Student: The target is a fibronectin type-III domain-containing protein from Verrucomicrobiota.

Target sequence: MLDLSISGDQVYVNWGWQGYSAFLDQCELQVDRADSKGFVMLAIDTTPGYTDTQPFPSAPAKWTYQAIYRVADNRVGQWSNAVSIAVGV

Starting antibody Fv: VH: QVQLVQSGAEVKKPGSSVKVSCKASGYTISDHETHWVRQAPGQGLEWIGYIYPLEDELEYNQNFKDKATITADESTNTAYMELSSLRSEDTAFYFCARLQTSINYWGQGTTVTVSS VL: DIQLTQSPSSLSASVGDRVTMSCKSSQSIYLSDFGQIQLAWYQQKPGKAPKLLIYWASSLNSGVPSRFSGSGSGTDFTLTISSLQPEDIATYYCHQNLYLWTFGGGTKLEIK

This is the structural model for those sequences.
Amino acid sequence: MLDLSISGDQVYVNWGWQGYSAFLDQCELQVDRADSKGFVMLAIDTTPGYTDTQPFPSAPAKWTYQAIYRVADNRVGQWSNAVSIAVGV
Amino acid sequence: QVQLVQSGAEVKKPGSSVKVSCKASGYTISDHETHWVRQAPGQGLEWIGYIYPLEDELEYNQNFKDKATITADESTNTAYMELSSLRSEDTAFYFCARLQTSINYWGQGTTVTVSS
Amino acid sequence: DIQLTQSPSSLSASVGDRVTMSCKSSQSIYLSDFGQIQLAWYQQKPGKAPKLLIYWASSLNSGVPSRFSGSGSGTDFTLTISSLQPEDIATYYCHQNLYLWTFGGGTKLEIK
Repeated sequence: MLDLSISGDQVYVNWGWQGYSAFLDQCELQVDRADSKGFVMLAIDTTPGYTDTQPFPSAPAKWTYQAIYRVADNRVGQWSNAVSIAVGV
Repeated sequence: QVQLVQSGAEVKKPGSSVKVSCKASGYTISDHETHWVRQAPGQGLEWIGYIYPLEDELEYNQNFKDKATITADESTNTAYMELSSLRSEDTAFYFCARLQTSINYWGQGTTVTVSS
Repeated sequence: DIQLTQSPSSLSASVGDRVTMSCKSSQSIYLSDFGQIQLAWYQQKPGKAPKLLIYWASSLNSGVPSRFSGSGSGTDFTLTISSLQPEDIATYYCHQNLYLWTFGGGTKLEIK
């Protein structure tokens, strides 16, 4: 499950292994920044937690995050529920 | 660029102890499981235990609970395994390893020889 | 505890032969949450650390020659070398990580 927060004018993506760390290699994070590009790669991360360093937009926006675990070049399991957070003004 | 480098060979007398180090480079050791495996001469691989500091995990094979002590020091990026009350049957190669399903990094091995 | 039993303990074959070896688990090692069998095969040459060949029972690790393959389901697993090469002289271990770690006793492969 993803949990989002605002920390120091940045979005913090709180993700974890959910007890499966021994069976998994990485977590792929994606973000949809409400810019008509849809979900794009944010990071492939090996340590729980990620700070999205993208500056907030000048107009209000809703950024949506999703994640999936990986082993080697393979996605495993299911995508997380997509989770959104309000950013900007 | 991920590498595990172990300390050098040790010759010890029965009843003494030895501490083998496993220094990680290319990643932060506390973020992953570090396992220890031994192999007596001409024998198979035997799992000793593991440490995973990020999740406060430390587990031992029951056969090694009174023999081995596994620790890690994040400031030096190094895992350790100490063997106590050494006997001749503790003579073996000792490996550290970081294994996730397809990720496979082993140290080069450390020979521990226990002889009078 | 999960036990892995390998057979045969040693094996001799000629270059070009098809070679098979077996690993049997005392219980299921299937991780249902991700639908994958937690069995790996390692190759070890004397004086060297083990090298991963196969993970998930049948997935070939990157850089491993395609003559190696793994198969099996339930508790019975097989490593196959389709055409044995001189450099394949080694001891082969199966390994499970579903619950802690277990290695099989190994199969020592020699070429005649």

Tutor: All structures and binding outcomes here are computed predictions, not measurements.

Student: Numbering each chain sequentially, the first step is heavy T101M, in CDR-H3. How does it fare?

Tutor: It ranks better and becomes the baseline. Threonine hydrogen-bonds to the backbone of target F23 and touches target V71. Methionine gives up that bond but lies against target F23, L24 and V71, keeping the backbone bond to target D25. A longer, nonpolar side chain probably suits this greasy patch. Elsewhere, heavy Y52 gains a hydrogen bond to target W17 and heavy I103 one to target D25, while light L98 leaves target F23.

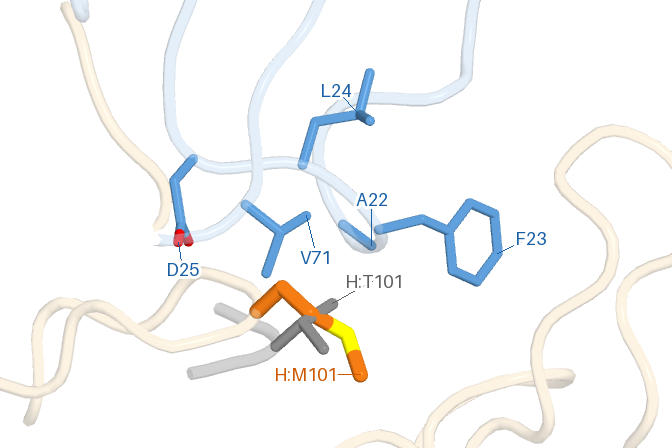
Heavy T101M beside target F23, L24, D25 and V71, with the old side chain gray, the new one orange and target residues blue. The close-ups each come from a single predicted structure, whose polar contacts are dashed; the text follows the consensus of the predictions, so the two can differ.

Student: What about heavy Q100Y, next door?

Tutor: That is a large predicted loss, so glutamine stays. It hydrogen-bonds to the backbone of target L24, whereas the tyrosine variant cannot be placed reliably on the target. The rigid ring may be too bulky here, but there are no trustworthy new contacts to confirm that.

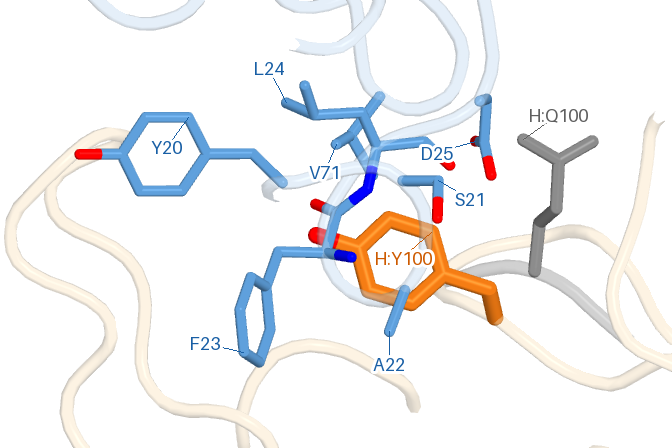
Heavy Q100Y, laid onto the earlier design's pose, near target S21, A22, F23 and L24.

Student: And light Q38F, in CDR-L1?

Tutor: It is predicted to bind more weakly, and we keep the baseline. Both side chains touch target F23, and light F34 and L98 now reach that ring too. However, heavy E33 loses its hydrogen bond to target S21, heavy M101 loses target L24, and light D33 no longer rests against target Y20. The swap may unsettle contacts across both chains.

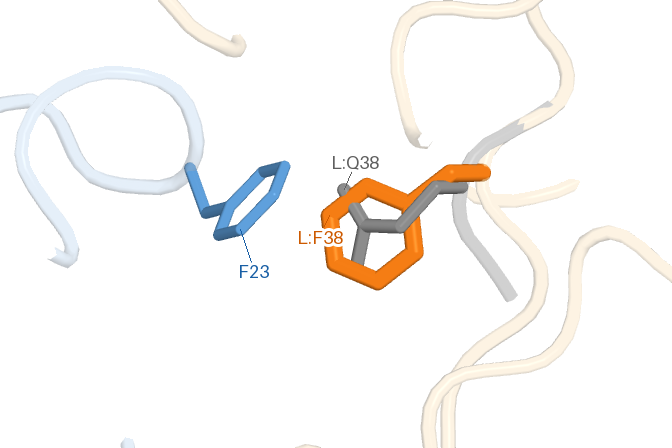
Light Q38F beside target F23.

Student: Light L31I only rearranges a side chain. What happens?

Tutor: The design ranks worse, so leucine remains. Leucine touches target F23; isoleucine touches both target Y20 and F23, and light F34 gains target F23 as well. These contacts don't explain the loss. Branching nearer the backbone might suit the loop less well.

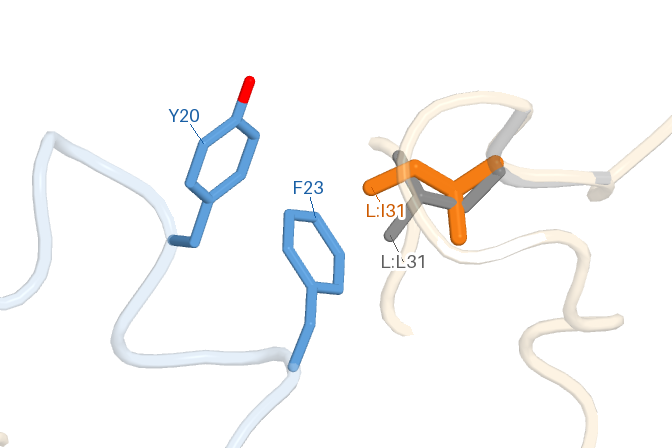
Light L31I with target Y20 and F23.

Student: Light Y55T is a framework swap. How does that rank?

Tutor: Far worse, and it is dropped. Although it belongs to the framework, this tyrosine lies against target V71 and hydrogen-bonds to target N74. With threonine, no dependable binding arrangement emerges. The short side chain probably cannot cover the nonpolar surface or reach the polar partner.

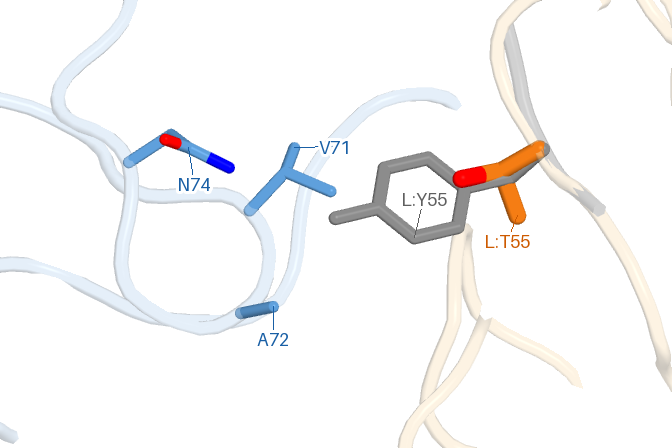
Light Y55T near target V71, A72 and N74.

Student: What if heavy M101E and light L31V come together?

Tutor: The pair brings a large predicted loss and is set aside. In the baseline, methionine covers target F23, L24 and V71, and leucine also meets target F23. The variant's placement is too uncertain to read. Glutamate would put a negative charge in a nonpolar patch beside the acidic target D25, and valine shortens the reach toward target F23. Either could hurt, and this step cannot separate them.

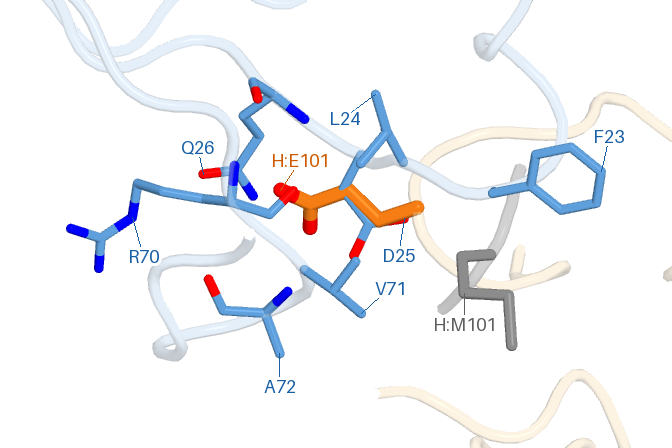
Heavy M101E, laid onto the earlier design's pose, near target F23, L24, D25 and V71.

Student: How does heavy S102T do?

Tutor: It is predicted to bind more tightly, and we carry it forward. Serine and threonine both hydrogen-bond to target D25 through side chain and backbone. What is new is a backbone-to-backbone bond between heavy M101 and target L24. Threonine's extra methyl group may steady the loop while preserving the hydroxyl that suits aspartate.

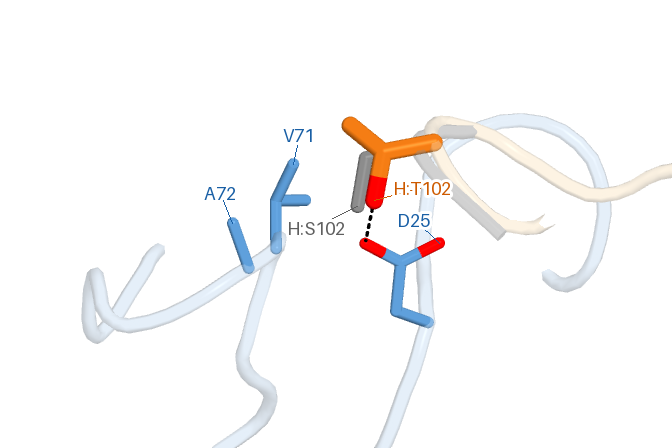
Heavy S102T with target D25, V71 and A72.

Student: Back in CDR-L1, what does light F34V do?

Tutor: It ranks worse, so phenylalanine is retained. The ring spreads across target Y20, L24, Y69, V76 and G77, while valine only grazes target F23 and V76. The backbone bond between heavy M101 and target L24 also disappears. Being nonpolar seems insufficient here, since the side chain also has a broad surface to cover.

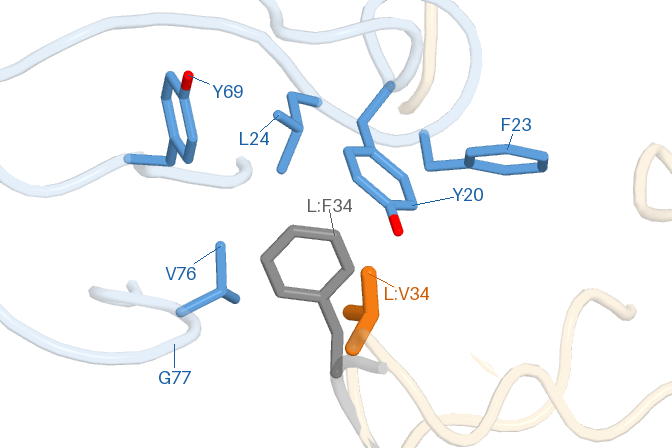
Light F34V among target Y20, F23, L24, Y69, V76 and G77.

Student: And proline in CDR-H3, with heavy M101P?

Tutor: The ranking is about the same, and methionine stays. Proline, which has no backbone NH, makes neither of methionine's hydrogen bonds to target L24 and D25, yet it nestles against target F23, L24, D25 and V71. Heavy D31 and H32 shift their contacts, and heavy Y52 loses its bond to target W17. Nonpolar contact and a stiffer loop may offset the missing bonds.

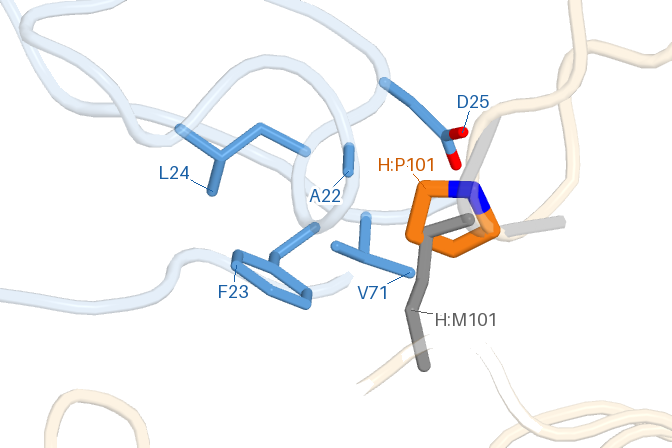
Heavy M101P with target F23, L24, D25 and V71.

Student: What comes of light Q38Y?

Tutor: There is no clear predicted change, so the baseline holds. Tyrosine touches target F23 as glutamine does. Light F34 and L98 gain that ring and heavy Q100 gains target S21, but heavy M101 loses its backbone bond to target L24. Since phenylalanine ranked worse here, a polar tip may help, though the two rings were compared with different baselines.

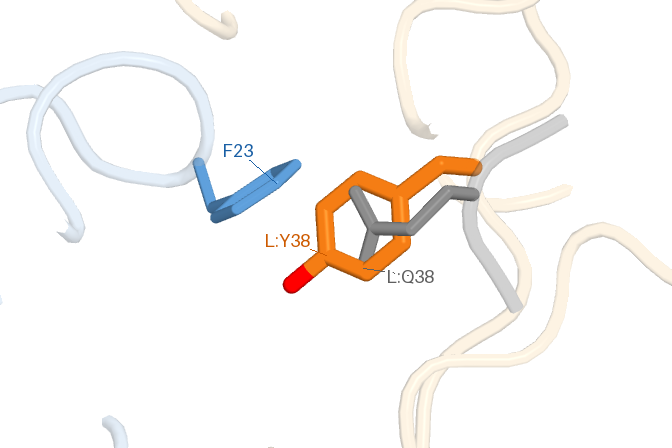
Light Q38Y next to target F23.

Student: Does removing a charge with heavy E57Q matter?

Tutor: It ranks about level and is not adopted. Glutamate and glutamine alike only brush target S21 from CDR-H2. This position appears to sit at the rim, where its charge makes little difference.

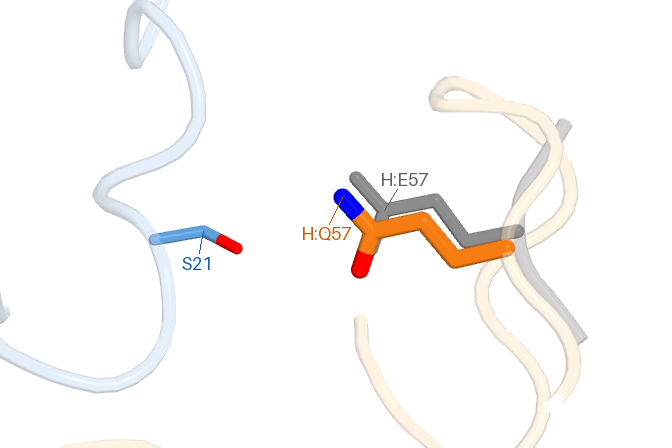
Heavy E57Q near target S21.

Student: What about heavy Q100V?

Tutor: Predicted binding is essentially unchanged, and we keep glutamine. It hydrogen-bonds to the backbone of target S21 and L24, whereas valine simply rests against target A22. Heavy E33, Y52 and M101 lose interactions too, so the contacts don't explain the even result. Taken with the tyrosine swap, it suggests that avoiding bulk matters more here than keeping glutamine's bonds.

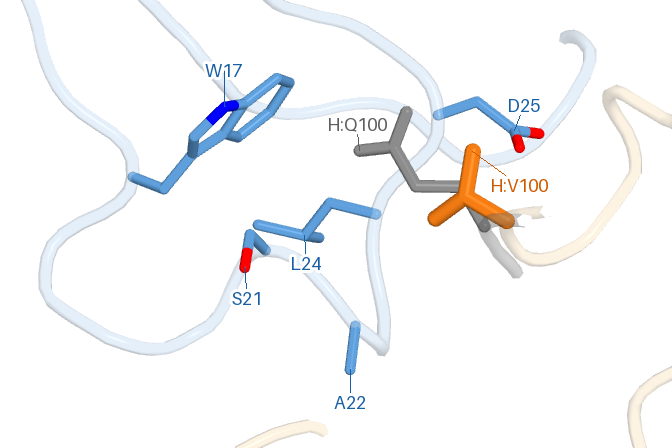
Heavy Q100V with target W17, S21, A22, L24 and D25.

Student: How does light D33H/Q36R compare?

Tutor: It gives a predicted gain and becomes the baseline. Histidine, like aspartate, touches and hydrogen-bonds to target Y20. Neither glutamine nor arginine at light 36 makes lasting contact with the target. Meanwhile, heavy Q100 gains target S21 and light F34 gains target F23. Histidine's ring may suit the tyrosine, or the loop may benefit from a more positive charge, but neither swap can be credited alone.

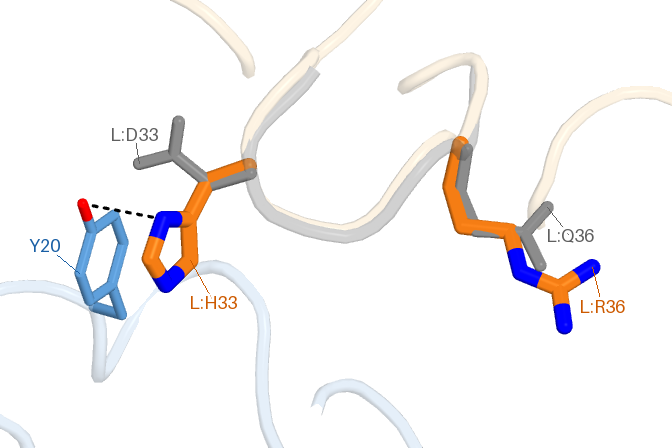
Light D33H/Q36R with target Y20.

Student: And light W56A/N97I?

Tutor: This pair is predicted to bind much more weakly and is discarded. Tryptophan, in CDR-L2, covers target V71, N74 and V76, while alanine has no sustained contact. In CDR-L3, isoleucine still touches target F23 but lacks asparagine's hydrogen bond to the backbone of target A22. Light R36 now meets target V71 and V76, yet light H33 loses its bond to target Y20 and heavy Q100 loses some contact. Both swaps remove something plausibly useful, so their shares are unknown.

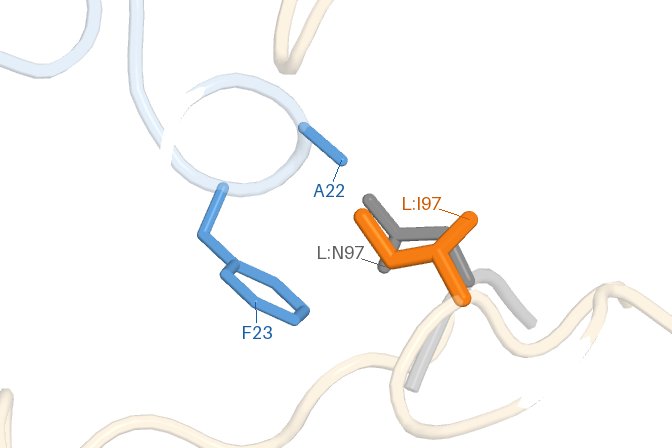
Light N97I beside target A22 and F23.

Student: What happens without the hydroxyl in heavy Y52F?

Tutor: It ranks much the same, and tyrosine stays. Tyrosine touches and hydrogen-bonds to target W17, while phenylalanine lies against target S21 instead. The bond to target W17 therefore looks dispensable, at least when the ring finds another contact.

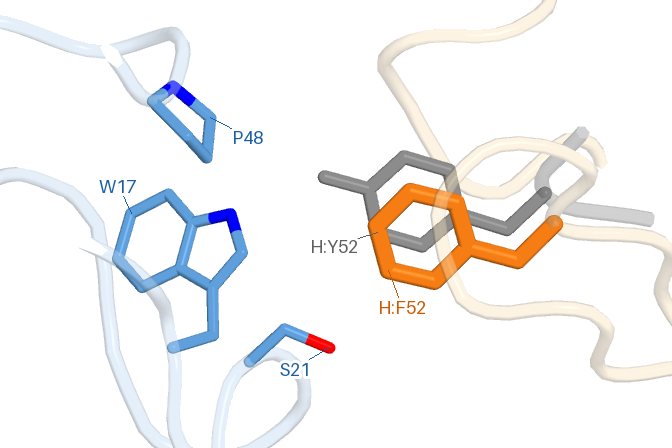
Heavy Y52F with target W17, S21 and P48.

Student: How about heavy E55I/T102S?

Tutor: That ranks far worse, leaving the baseline in place. Glutamate, in CDR-H2, just skims target W17 and P48, and isoleucine finds no regular partner. Serine keeps the bonds to target D25, but heavy M101 loses its backbone bond to target L24, and heavy Q100 is less snug against target S21 and L24. Undoing the earlier gain from threonine probably contributes. An exposed isoleucine could also be costly, but it is never tried alone.

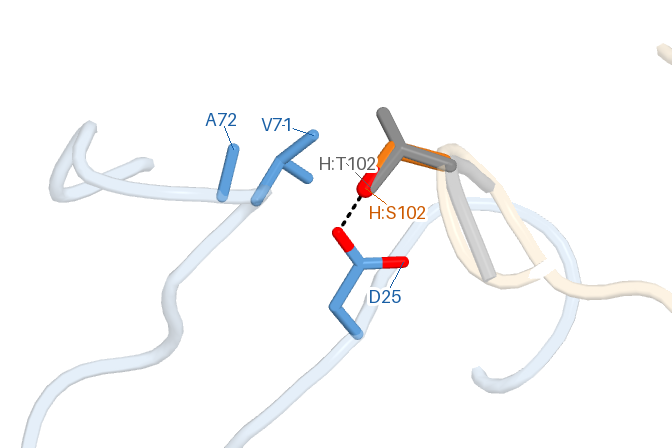
Heavy T102S with target D25, V71 and A72.

Student: Which design is best overall?

Tutor: The one carrying heavy T101M/S102T and light D33H/Q36R. It ranks far better than the start, with moderate confidence in its predicted interface.

Final sequence: VH: QVQLVQSGAEVKKPGSSVKVSCKASGYTISDHETHWVRQAPGQGLEWIGYIYPLEDELEYNQNFKDKATITADESTNTAYMELSSLRSEDTAFYFCARLQMTINYWGQGTTVTVSS VL: DIQLTQSPSSLSASVGDRVTMSCKSSQSIYLSHFGRIQLAWYQQKPGKAPKLLIYWASSLNSGVPSRFSGSGSGTDFTLTISSLQPEDIATYYCHQNLYLWTFGGGTKLEIK

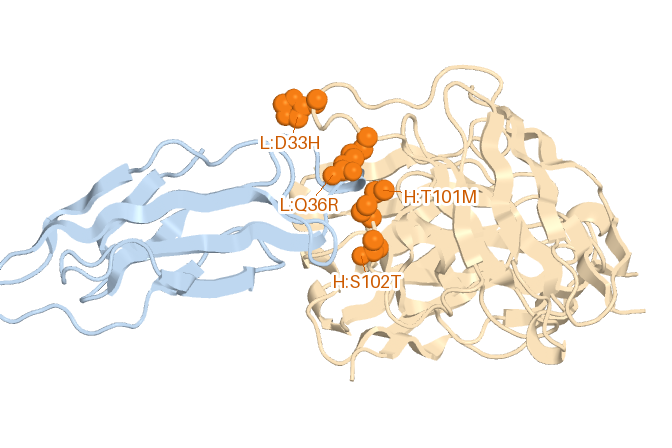
The whole final complex, with the target pale blue, the binder pale orange and side chains that differ from the start as orange spheres.

Student: So what does this target want from a binder?

Tutor: The predictions favor nonpolar coverage of target F23, L24, V71 and V76, alongside hydrogen bonds to target D25. In CDR-H3, that means methionine or proline at heavy 101, threonine rather than serine at heavy 102, and glutamine or valine at heavy 100.

On the light chain, they favor large aromatic side chains at F34 and Y55, leucine at 31, glutamine or tyrosine at 38, and H33 together with R36. Light W56 and N97 look worth keeping, though they were only changed as a pair. Heavy 52 and 57 tolerate the conservative swaps tried.

The predictions discourage shrinking those light-chain aromatics, or placing tyrosine at heavy 100, isoleucine at light 31 or phenylalanine at light 38. With less certainty, because each came with another swap, they also discourage a negative charge at heavy 101 and isoleucine at heavy 55.